Interface mutations in a minibinder against an unannotated freshwater metagenome protein

The binder covers a mostly loop-built surface of the target, an unannotated protein from a freshwater metagenome whose sequence may represent a single domain. Phenylalanine, isoleucine and proline side chains form a hydrophobic patch there, bordered by arginines, lysines and aspartates. The binder is a helical protein of 67 residues. All structures and binding outcomes described here come from computation, and none has been measured in an experiment.

Target sequence: MGAALGTDPFNQPNVTEAKEATSIVLSEWNNKLPQLQASSVDEDVEIFGDGNTLTAALKNLIATTDADGYIAIMAYLDRKDDAALAELRSILSEKSGRPVSFGWGPRFLHSTGQFHKGGQQNGTFLQVTGSTKTNFAIPGRSFDFQTLLMAQAIGDSRALAARKYPLLRLHLQDRNAGISQLLKAAKAL

Starting binder sequence: QSVFEMVDEMLDLETKEEARKQLDKLSNYLIIPKDLFEFLDNQPEKDIDKIPQILHFVLMDIAEEQQ

Structure prediction before any mutation:
């Protein structure tokens, strides 16, 4: 059985790939979150990607989605405190006419099935990161929670970029205001 | 249910009691350092919704090394 079309029999679990990508980022940062330089800033939202306003960035994201593609929203935020952000899934689905998924990180790369191995690789990705309200030291590690969470987001963005997936990252400086701003911009599309 | 799936379940937990029960369950399959139990036990309940992400990362490290 020498042919395994549609699957990669040498692929490691997504958990291992995500952990390795995160560790590389942490090592580059010497375990301390640096200042990351945004492409643009629109009020409370730092834009990492195309578009010099939030509306323009969202329009570009939709325009890069294949006609038969999907949008995947990856929120590296708090499932409870930031729950309002989940509404973005239905708003973007309506405005784009495409299937949209939404997930809370860091779960994204622990399952290869989230990217549908084999066949069509037609996802377009929106990462949402934000400032940390409550930080924690991590037992046995020299990096804190804020640094880990951002390293996971950057590790994921690198894995997606390596696969040539279109990607936009939005960073919310004030999470309450930024979520409101993002939802308002999406509704106006 | 694999050990990795049990670690992933950590992310859905909402209370210290739930998180502690999951750690105890995982200790049947993994050698878990005492400082991870102490970390959880020392957190106030109001902060628990952020702790599972930390536990998940550390437990995945442990599971990858020991499985």
């Amino acid at each position: 059985m020498g042919a395994a079309l549609g699957t990669d029999p040498f692929n490691q679990p997504n958990v291992t790939e995500a952990k390795e990508a995160t560790s590389i980022v942490l090592s580059e940062w010497n375990n301390k979150l640096p200042q990351l330089q945004a492409s643009s800033v629109d009020e409370d939202v730092e834009i990492f990607g195309d578009g010099n306003t939030l509306t323009a960035a969202l329009k570009n994201l939709i325009a890069t989605t294949d006609a038969d593609g999907y949008i995947a929203i990856m929120a590296y935020l708090d499932r409870k405190d930031d729950a309002a952000l989940a509404e973005l899934r239905s708003i973007l689905s309506e405005k784009s006419g495409r299937p949209v998924s939404f997930g809370w990180g860091p779960r994204f790369l622990h399952s290869t099935g989230q990217f549908h191995k084999g066949g069509q690789q037609n996802g377009t990705f929106l990462q949402v990161t934000g400032s940390t309200k409550t930080n924690f030291a991590i037992p046995g590690r020299s990096f804190d929670f804020q640094t880990l969470l951002m390293a996971q987001a950057i590790g994921d963005s690198r894995a997606l970029a390596a696969r040539k997936y279109p990607l936009l990252r939005l960073h919310l400086q004030d999470r309450n205001a930024g979520i409101s701003q993002l939802l308002k911009a999406a509704k106006a599309l | 249910q694999s050990v990795f799936e049990m670690v992933d379940e950590m992310l859905d937990l909402e209370t210290k009691e739930e998180a502690r029960k999951q750690l105890d369950k995982l200790s049947n399959y993994l050698i878990i350092p005492k400082d991870l139990f102490e970390f959880l036990d020392n957190q106030p309940e109001k902060d628990i919704d952020k702790i599972p992400q930390i536990l998940h990362f550390v437990l995945m490290d442990i599971a990858e090394e020991q499985q």

The binder's fourth helix lies across the hydrophobic patch, its third meets the target's Pro139, and its first reaches the target's Arg107 and His110. Each variant is built on and compared with the working design, the best one so far. Mutations are always in the binder, and the residues they contact are the target's.

The first variant changes aspartate 47 to histidine, lysine 50 to glutamine and phenylalanine 57 to tyrosine. Asp47 rests on the target's Phe136, Lys50 touches Phe136 and forms a salt bridge with Asp78, and Phe57 lies against Lys19, Phe143 and Leu148. The variant ranks far better and becomes the working design. His47 adds Thr134 to its contacts, Gln50 hydrogen-bonds to Asp78 while lying on Phe136 and Phe145, and Tyr57 keeps its predecessor's partners. Fuller coverage of the patch may explain the gain, though no single mutation can be credited.

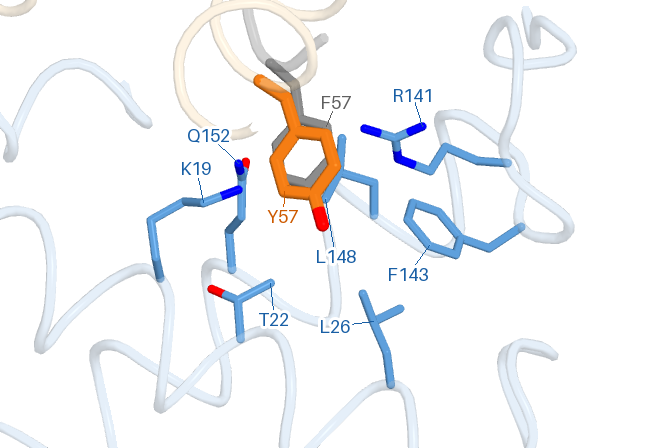
Phenylalanine 57 to tyrosine near the target's Lys19, Phe143 and Leu148, with the old side chain gray, the new one orange and target residues blue. In every panel, a dashed line is a polar contact in that particular model; the description keeps to bonds found in a majority of the models.

The next combines glutamate 14 to tyrosine, glutamine 50 to aspartate and tyrosine 57 to phenylalanine. Glu14 pairs with the target's Arg79 and Lys80, Gln50 bonds to Asp78, and Tyr57 touches Lys19, Phe143 and Leu148. Predicted binding is weaker. Tyr14 leans on Arg79 without either salt bridge, Asp50 puts a negative charge beside Asp78, and Phe57 trades Lys19 for Arg141. Both electrostatic changes are plausible causes.

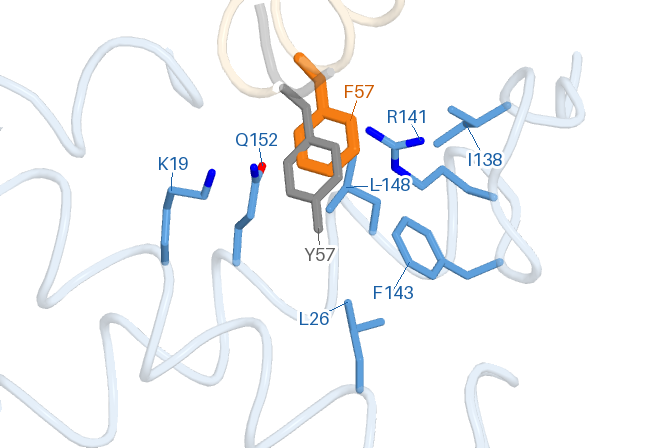
Tyrosine 57 to phenylalanine, with the target's Lys19, Arg141, Phe143 and Leu148.

Isoleucine 54 to leucine alters a residue seated among the target's Phe136, Ile138 and Phe145. Predicted affinity decreases sharply. Leu54 keeps the latter two but loses Phe136, which the binder's Ile51 now touches. The two side chains are isomers, so the pocket probably favors the shape of isoleucine, which branches closer to the backbone.

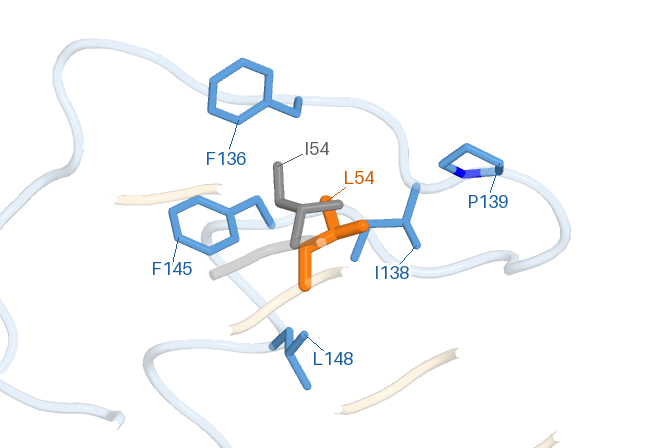
Isoleucine 54 to leucine among the target's Phe136, Ile138 and Phe145.

Leucine 36 to phenylalanine enlarges a side chain that sits on the target's Pro139. This variant ranks worse. Phe36 still meets Pro139, while the binder's Tyr57 picks up the target's Thr22 and Ser23 and its Asp49 loses a hydrogen bond. The larger ring may shift the binder, but the local contacts offer no clear explanation.

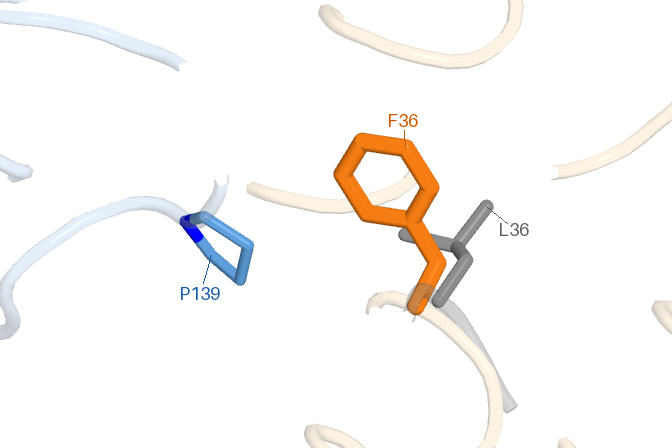
Leucine 36 to phenylalanine beside the target's Pro139.

Glutamate 64 to aspartate shortens a residue that only grazes the target's Val15, Thr16 and Lys19. The mutation is predicted to be neutral, and the working design stands. Asp64 settles against Lys19 as the binder's Tyr57 and Met60 lose touch with it, perhaps an even exchange.

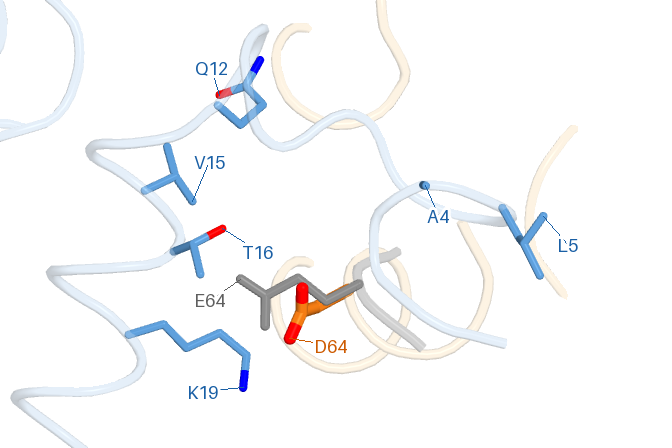
Glutamate 64 to aspartate near the target's Val15, Thr16 and Lys19.

Methionine 10 to leucine is paired with glutamate 14 to aspartate. Met10 has no lasting contact with the target, whereas Glu14 forms salt bridges with Arg79 and Lys80. The result is expected to be a stronger binder, and both mutations are carried forward. Leu10 also stays clear of the target. Asp14 keeps both bridges and adds packing and a backbone hydrogen bond with Lys80, and the backbones of binder residues 11 and 12 now bond to Arg79. The shorter acid may draw this segment closer, although an indirect effect of Leu10 cannot be excluded.

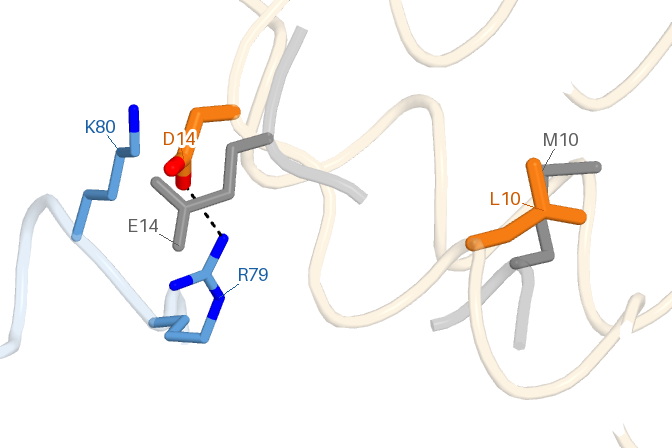
Glutamate 14 to aspartate and methionine 10 to leucine, with the target's Arg79 and Lys80.

Another variant carries leucine 13 to tryptophan, histidine 47 to threonine and glutamine 53 to asparagine. The backbone of Leu13 bonds to the target's Arg79, His47 covers Thr134 and Phe136, and Gln53 rests on Phe145. Predicted binding is much weaker. Trp13 lacks the backbone bond, Thr47 retains only Phe136, and Asn53 leaves Phe145 for Pro106 and a hydrogen bond to Gln152. Each gives up a contact, and any of them could be responsible.

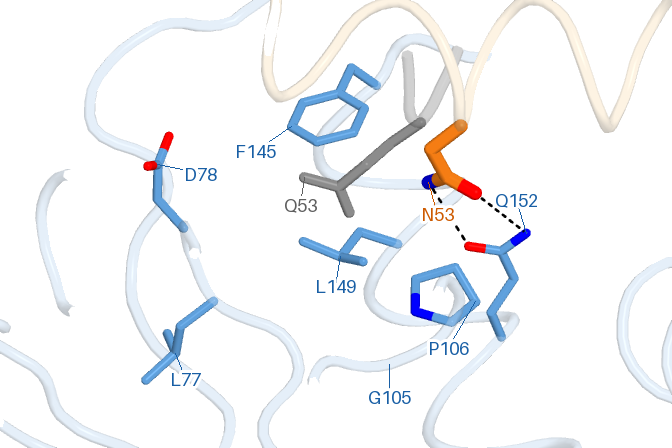
Glutamine 53 to asparagine, with the target's Pro106, Phe145 and Gln152.

Aspartate 35 to glycine comes with glutamate 64 to leucine. Asp35 brushes the target's Pro139, and Glu64 by now forms a salt bridge with Lys19. The pair is predicted to be strongly deleterious. Gly35 has no stable contact, Leu64 touches Gln12, Val15 and Lys19 without a charge to pair, and the binder's Phe39 and Gln43 come away from Phe136. Glycine may loosen the third helix, but its effect cannot be separated from that of the leucine.

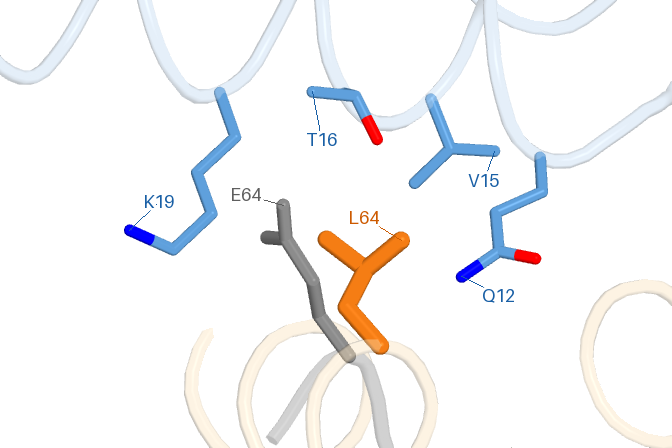
Glutamate 64 to leucine near the target's Gln12, Val15 and Lys19.

Glutamine 50 to threonine replaces the residue that bonds to the target's Asp78 while lying on Phe136 and Phe145. The variant ranks far worse. Thr50 keeps both aromatic contacts but loses the hydrogen bond, probably because it is too short to reach. Aspartate at this position, also short, likewise made no such bond.

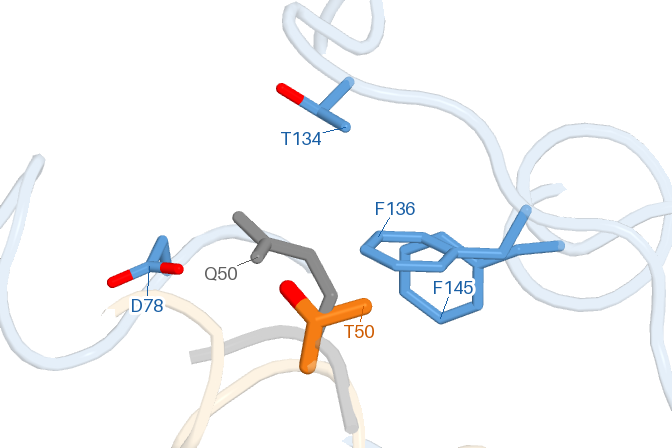
Glutamine 50 to threonine, with the target's Asp78, Phe136 and Phe145.

Proline 52 to asparagine changes a fourth-helix residue with no regular partner on the target. Predicted affinity increases, and this becomes the working design. Asn52 itself only skims Arg79, but the binder's Ile48 gains contact with Lys80, and its Asp49 moves its backbone-directed hydrogen bonding from Lys80 and Asp81 to Arg79. Removing proline restores a backbone amide hydrogen and may let the helix settle differently against this loop.

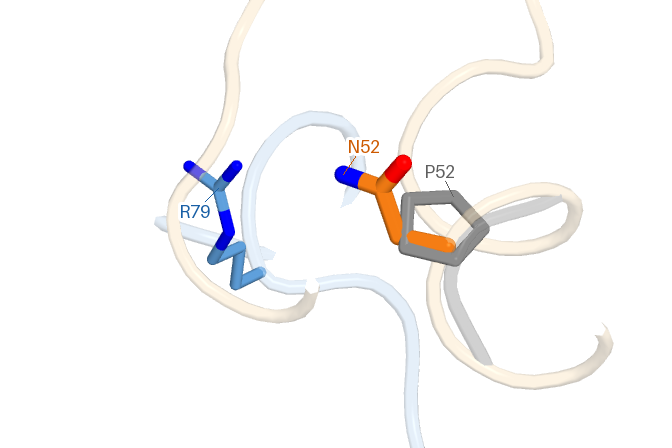
Proline 52 to asparagine near the target's Arg79.

Leucine 13 to phenylalanine affects a residue whose backbone bonds to the target's Arg79. Predicted binding is essentially unchanged, so the mutation is not kept. Phe13 makes the same bond, which suggests that the main chain does the work here.

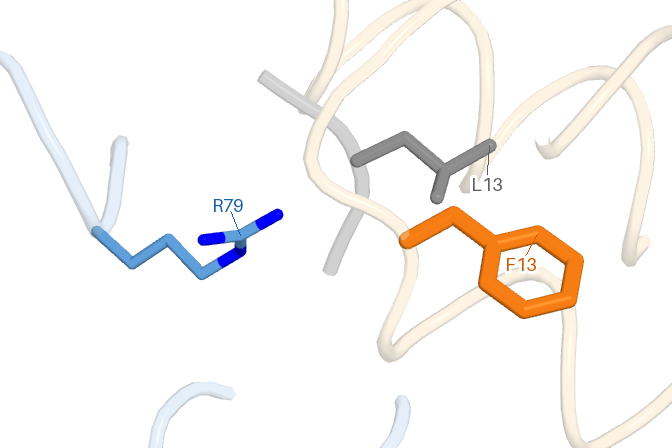
Leucine 13 to phenylalanine beside the target's Arg79.

Glutamine 43 to lysine, aspartate 49 to glycine and glutamate 64 to alanine are tested together. Gln43 touches the target's Phe136, Asp49 forms a salt bridge and a hydrogen bond with Arg79 but sits near the like-charged Asp78, and Glu64 touches Lys19. The variant ranks about level with the working design, which is retained. Lys43 stays on Phe136, while Gly49 and Ala64 scarcely reach the target. Relief of repulsion and new contacts from the binder's Phe4 and Glu5 may offset the losses.

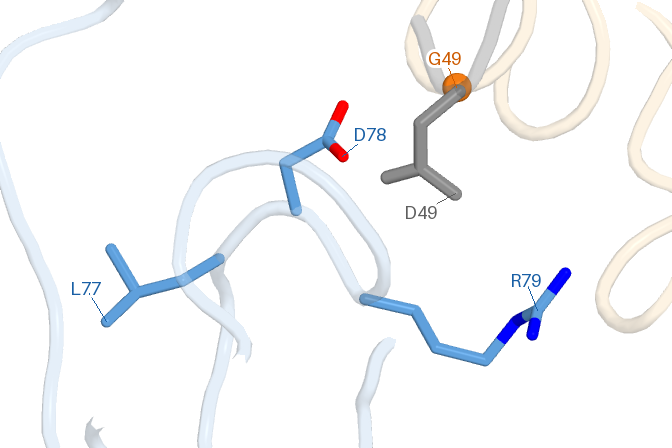
Aspartate 49 to glycine, with the target's Leu77, Asp78 and Arg79.

Aspartate 12 to glutamate accompanies phenylalanine 39 to leucine. Asp12 pairs with the target's Arg107 and bonds to Arg79 through its backbone, and Phe39 spans Phe136 and Pro139. The combination is predicted to be neutral and is set aside. Glu12 preserves both interactions, and Leu39 keeps only Pro139. Added packing, by Glu12 on Arg107 and the binder's Asp35 on Pro139, may compensate.

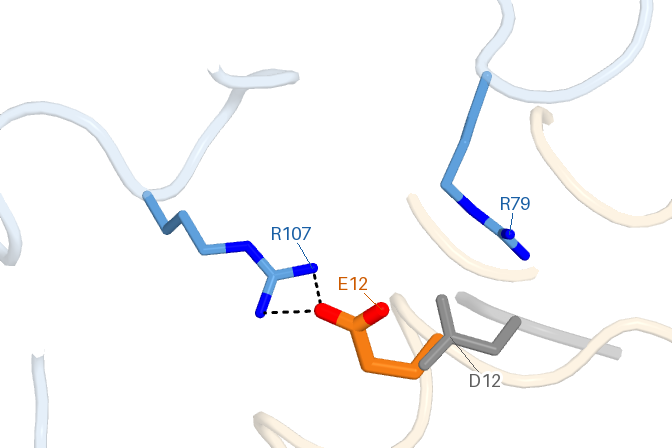
Aspartate 12 to glutamate, with the target's Arg79 and Arg107.

A further variant changes aspartate 8 to asparagine, phenylalanine 39 to isoleucine and glutamate 64 to glutamine. The original residues respectively bond to the target's His110, span Phe136 and Pro139, and touch Lys19. Predicted affinity holds steady, and the working design is unchanged. Both amides make only glancing contact, and Ile39 loses Phe136, which the binder's Ile51 takes up. The lost contacts appear minor or replaceable.

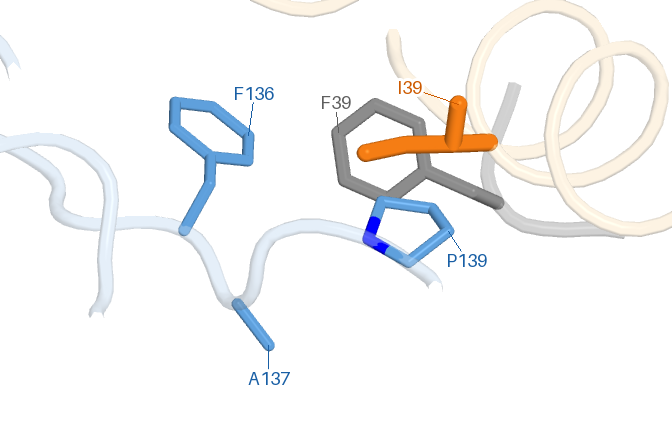
Phenylalanine 39 to isoleucine near the target's Phe136 and Pro139.

Aspartate 49 to glutamate lengthens the acid lying against the target's Asp78 and Arg79. It ranks about the same and is not adopted. Glu49 keeps the salt bridge and reaches Lys80, but loses the hydrogen bond to the Arg79 backbone. It remains near Asp78, so the balance of charges is probably similar.

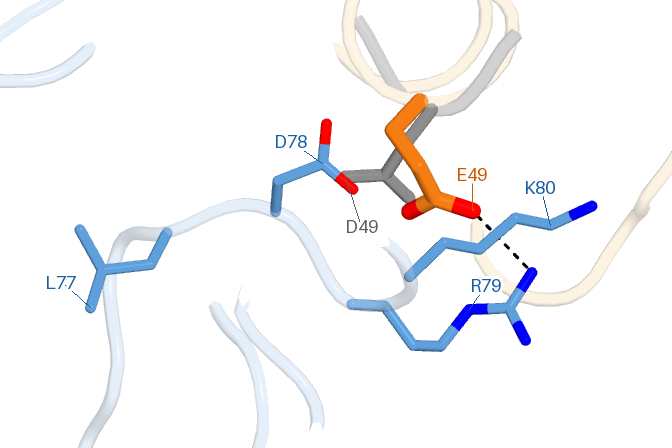
Aspartate 49 to glutamate, with the target's Asp78, Arg79 and Lys80.

Aspartate 49 to alanine removes that charge from beside the target's Asp78 and Arg79. This too is predicted to be neutral and is not kept. Ala49 touches only Lys80. Attraction and repulsion may roughly cancel for an acid here, consistent with the glycine and glutamate variants.

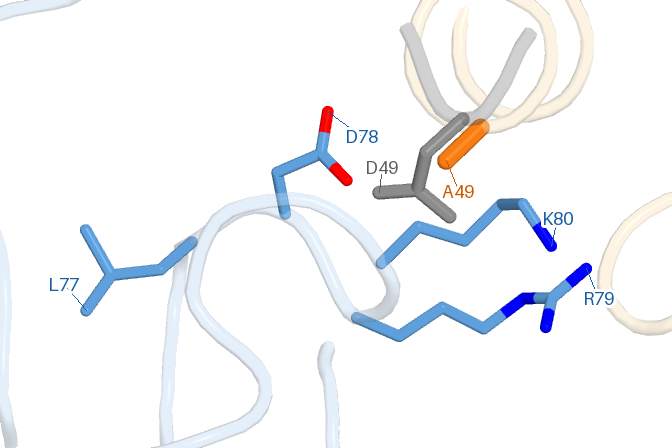
Aspartate 49 to alanine, with the target's Asp78, Arg79 and Lys80.

The best design overall is the one completed by proline 52 to asparagine, and it also carries Leu10, Asp14, His47, Gln50 and Tyr57. It ranks far better than the starting binder, and its interface is predicted with confidence.

Final binder sequence: QSVFEMVDELLDLDTKEEARKQLDKLSNYLIIPKDLFEFLDNQPEKHIDQINQILHYVLMDIAEEQQ

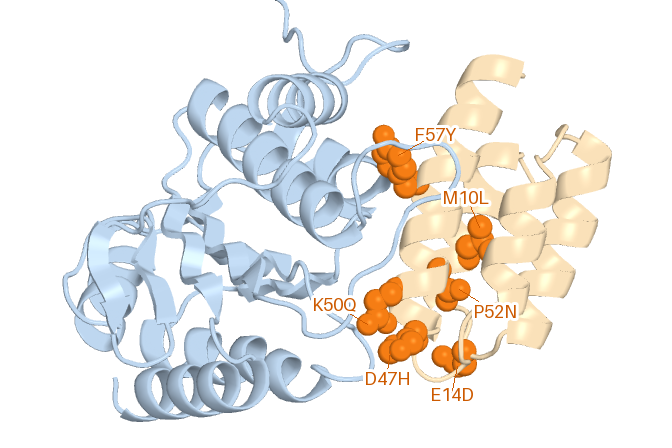
The final complex, with the target pale blue, the binder pale orange and side chains that differ from the start as orange spheres.

On this target, the predictions favor a helix fitted closely to the patch of Phe136, Ile138 and Phe145. The clearest preferences in the binder are isoleucine at 54 and glutamine at 50, which covers the aromatic rings while reaching the target's Asp78. Leucine is preferred to phenylalanine at 36, and asparagine to proline at 52. The binder's His47, Gln53 and Tyr57 extend the covered area, though none was tested alone. Around the patch, the favored design sets acids at binder positions 12, 14 and 61 against the target's Arg107, Arg79, Lys80 and Arg141, and offers backbone hydrogen bonds to Arg79 from positions 11 to 13. Positions 39, 49 and 64 accept several side chains. The predictions argue against leucine at 54 and short residues at 50 and, less certainly because other mutations came with them, against losing the acid at 14, tryptophan at 13, glycine at 35 and leucine at 64.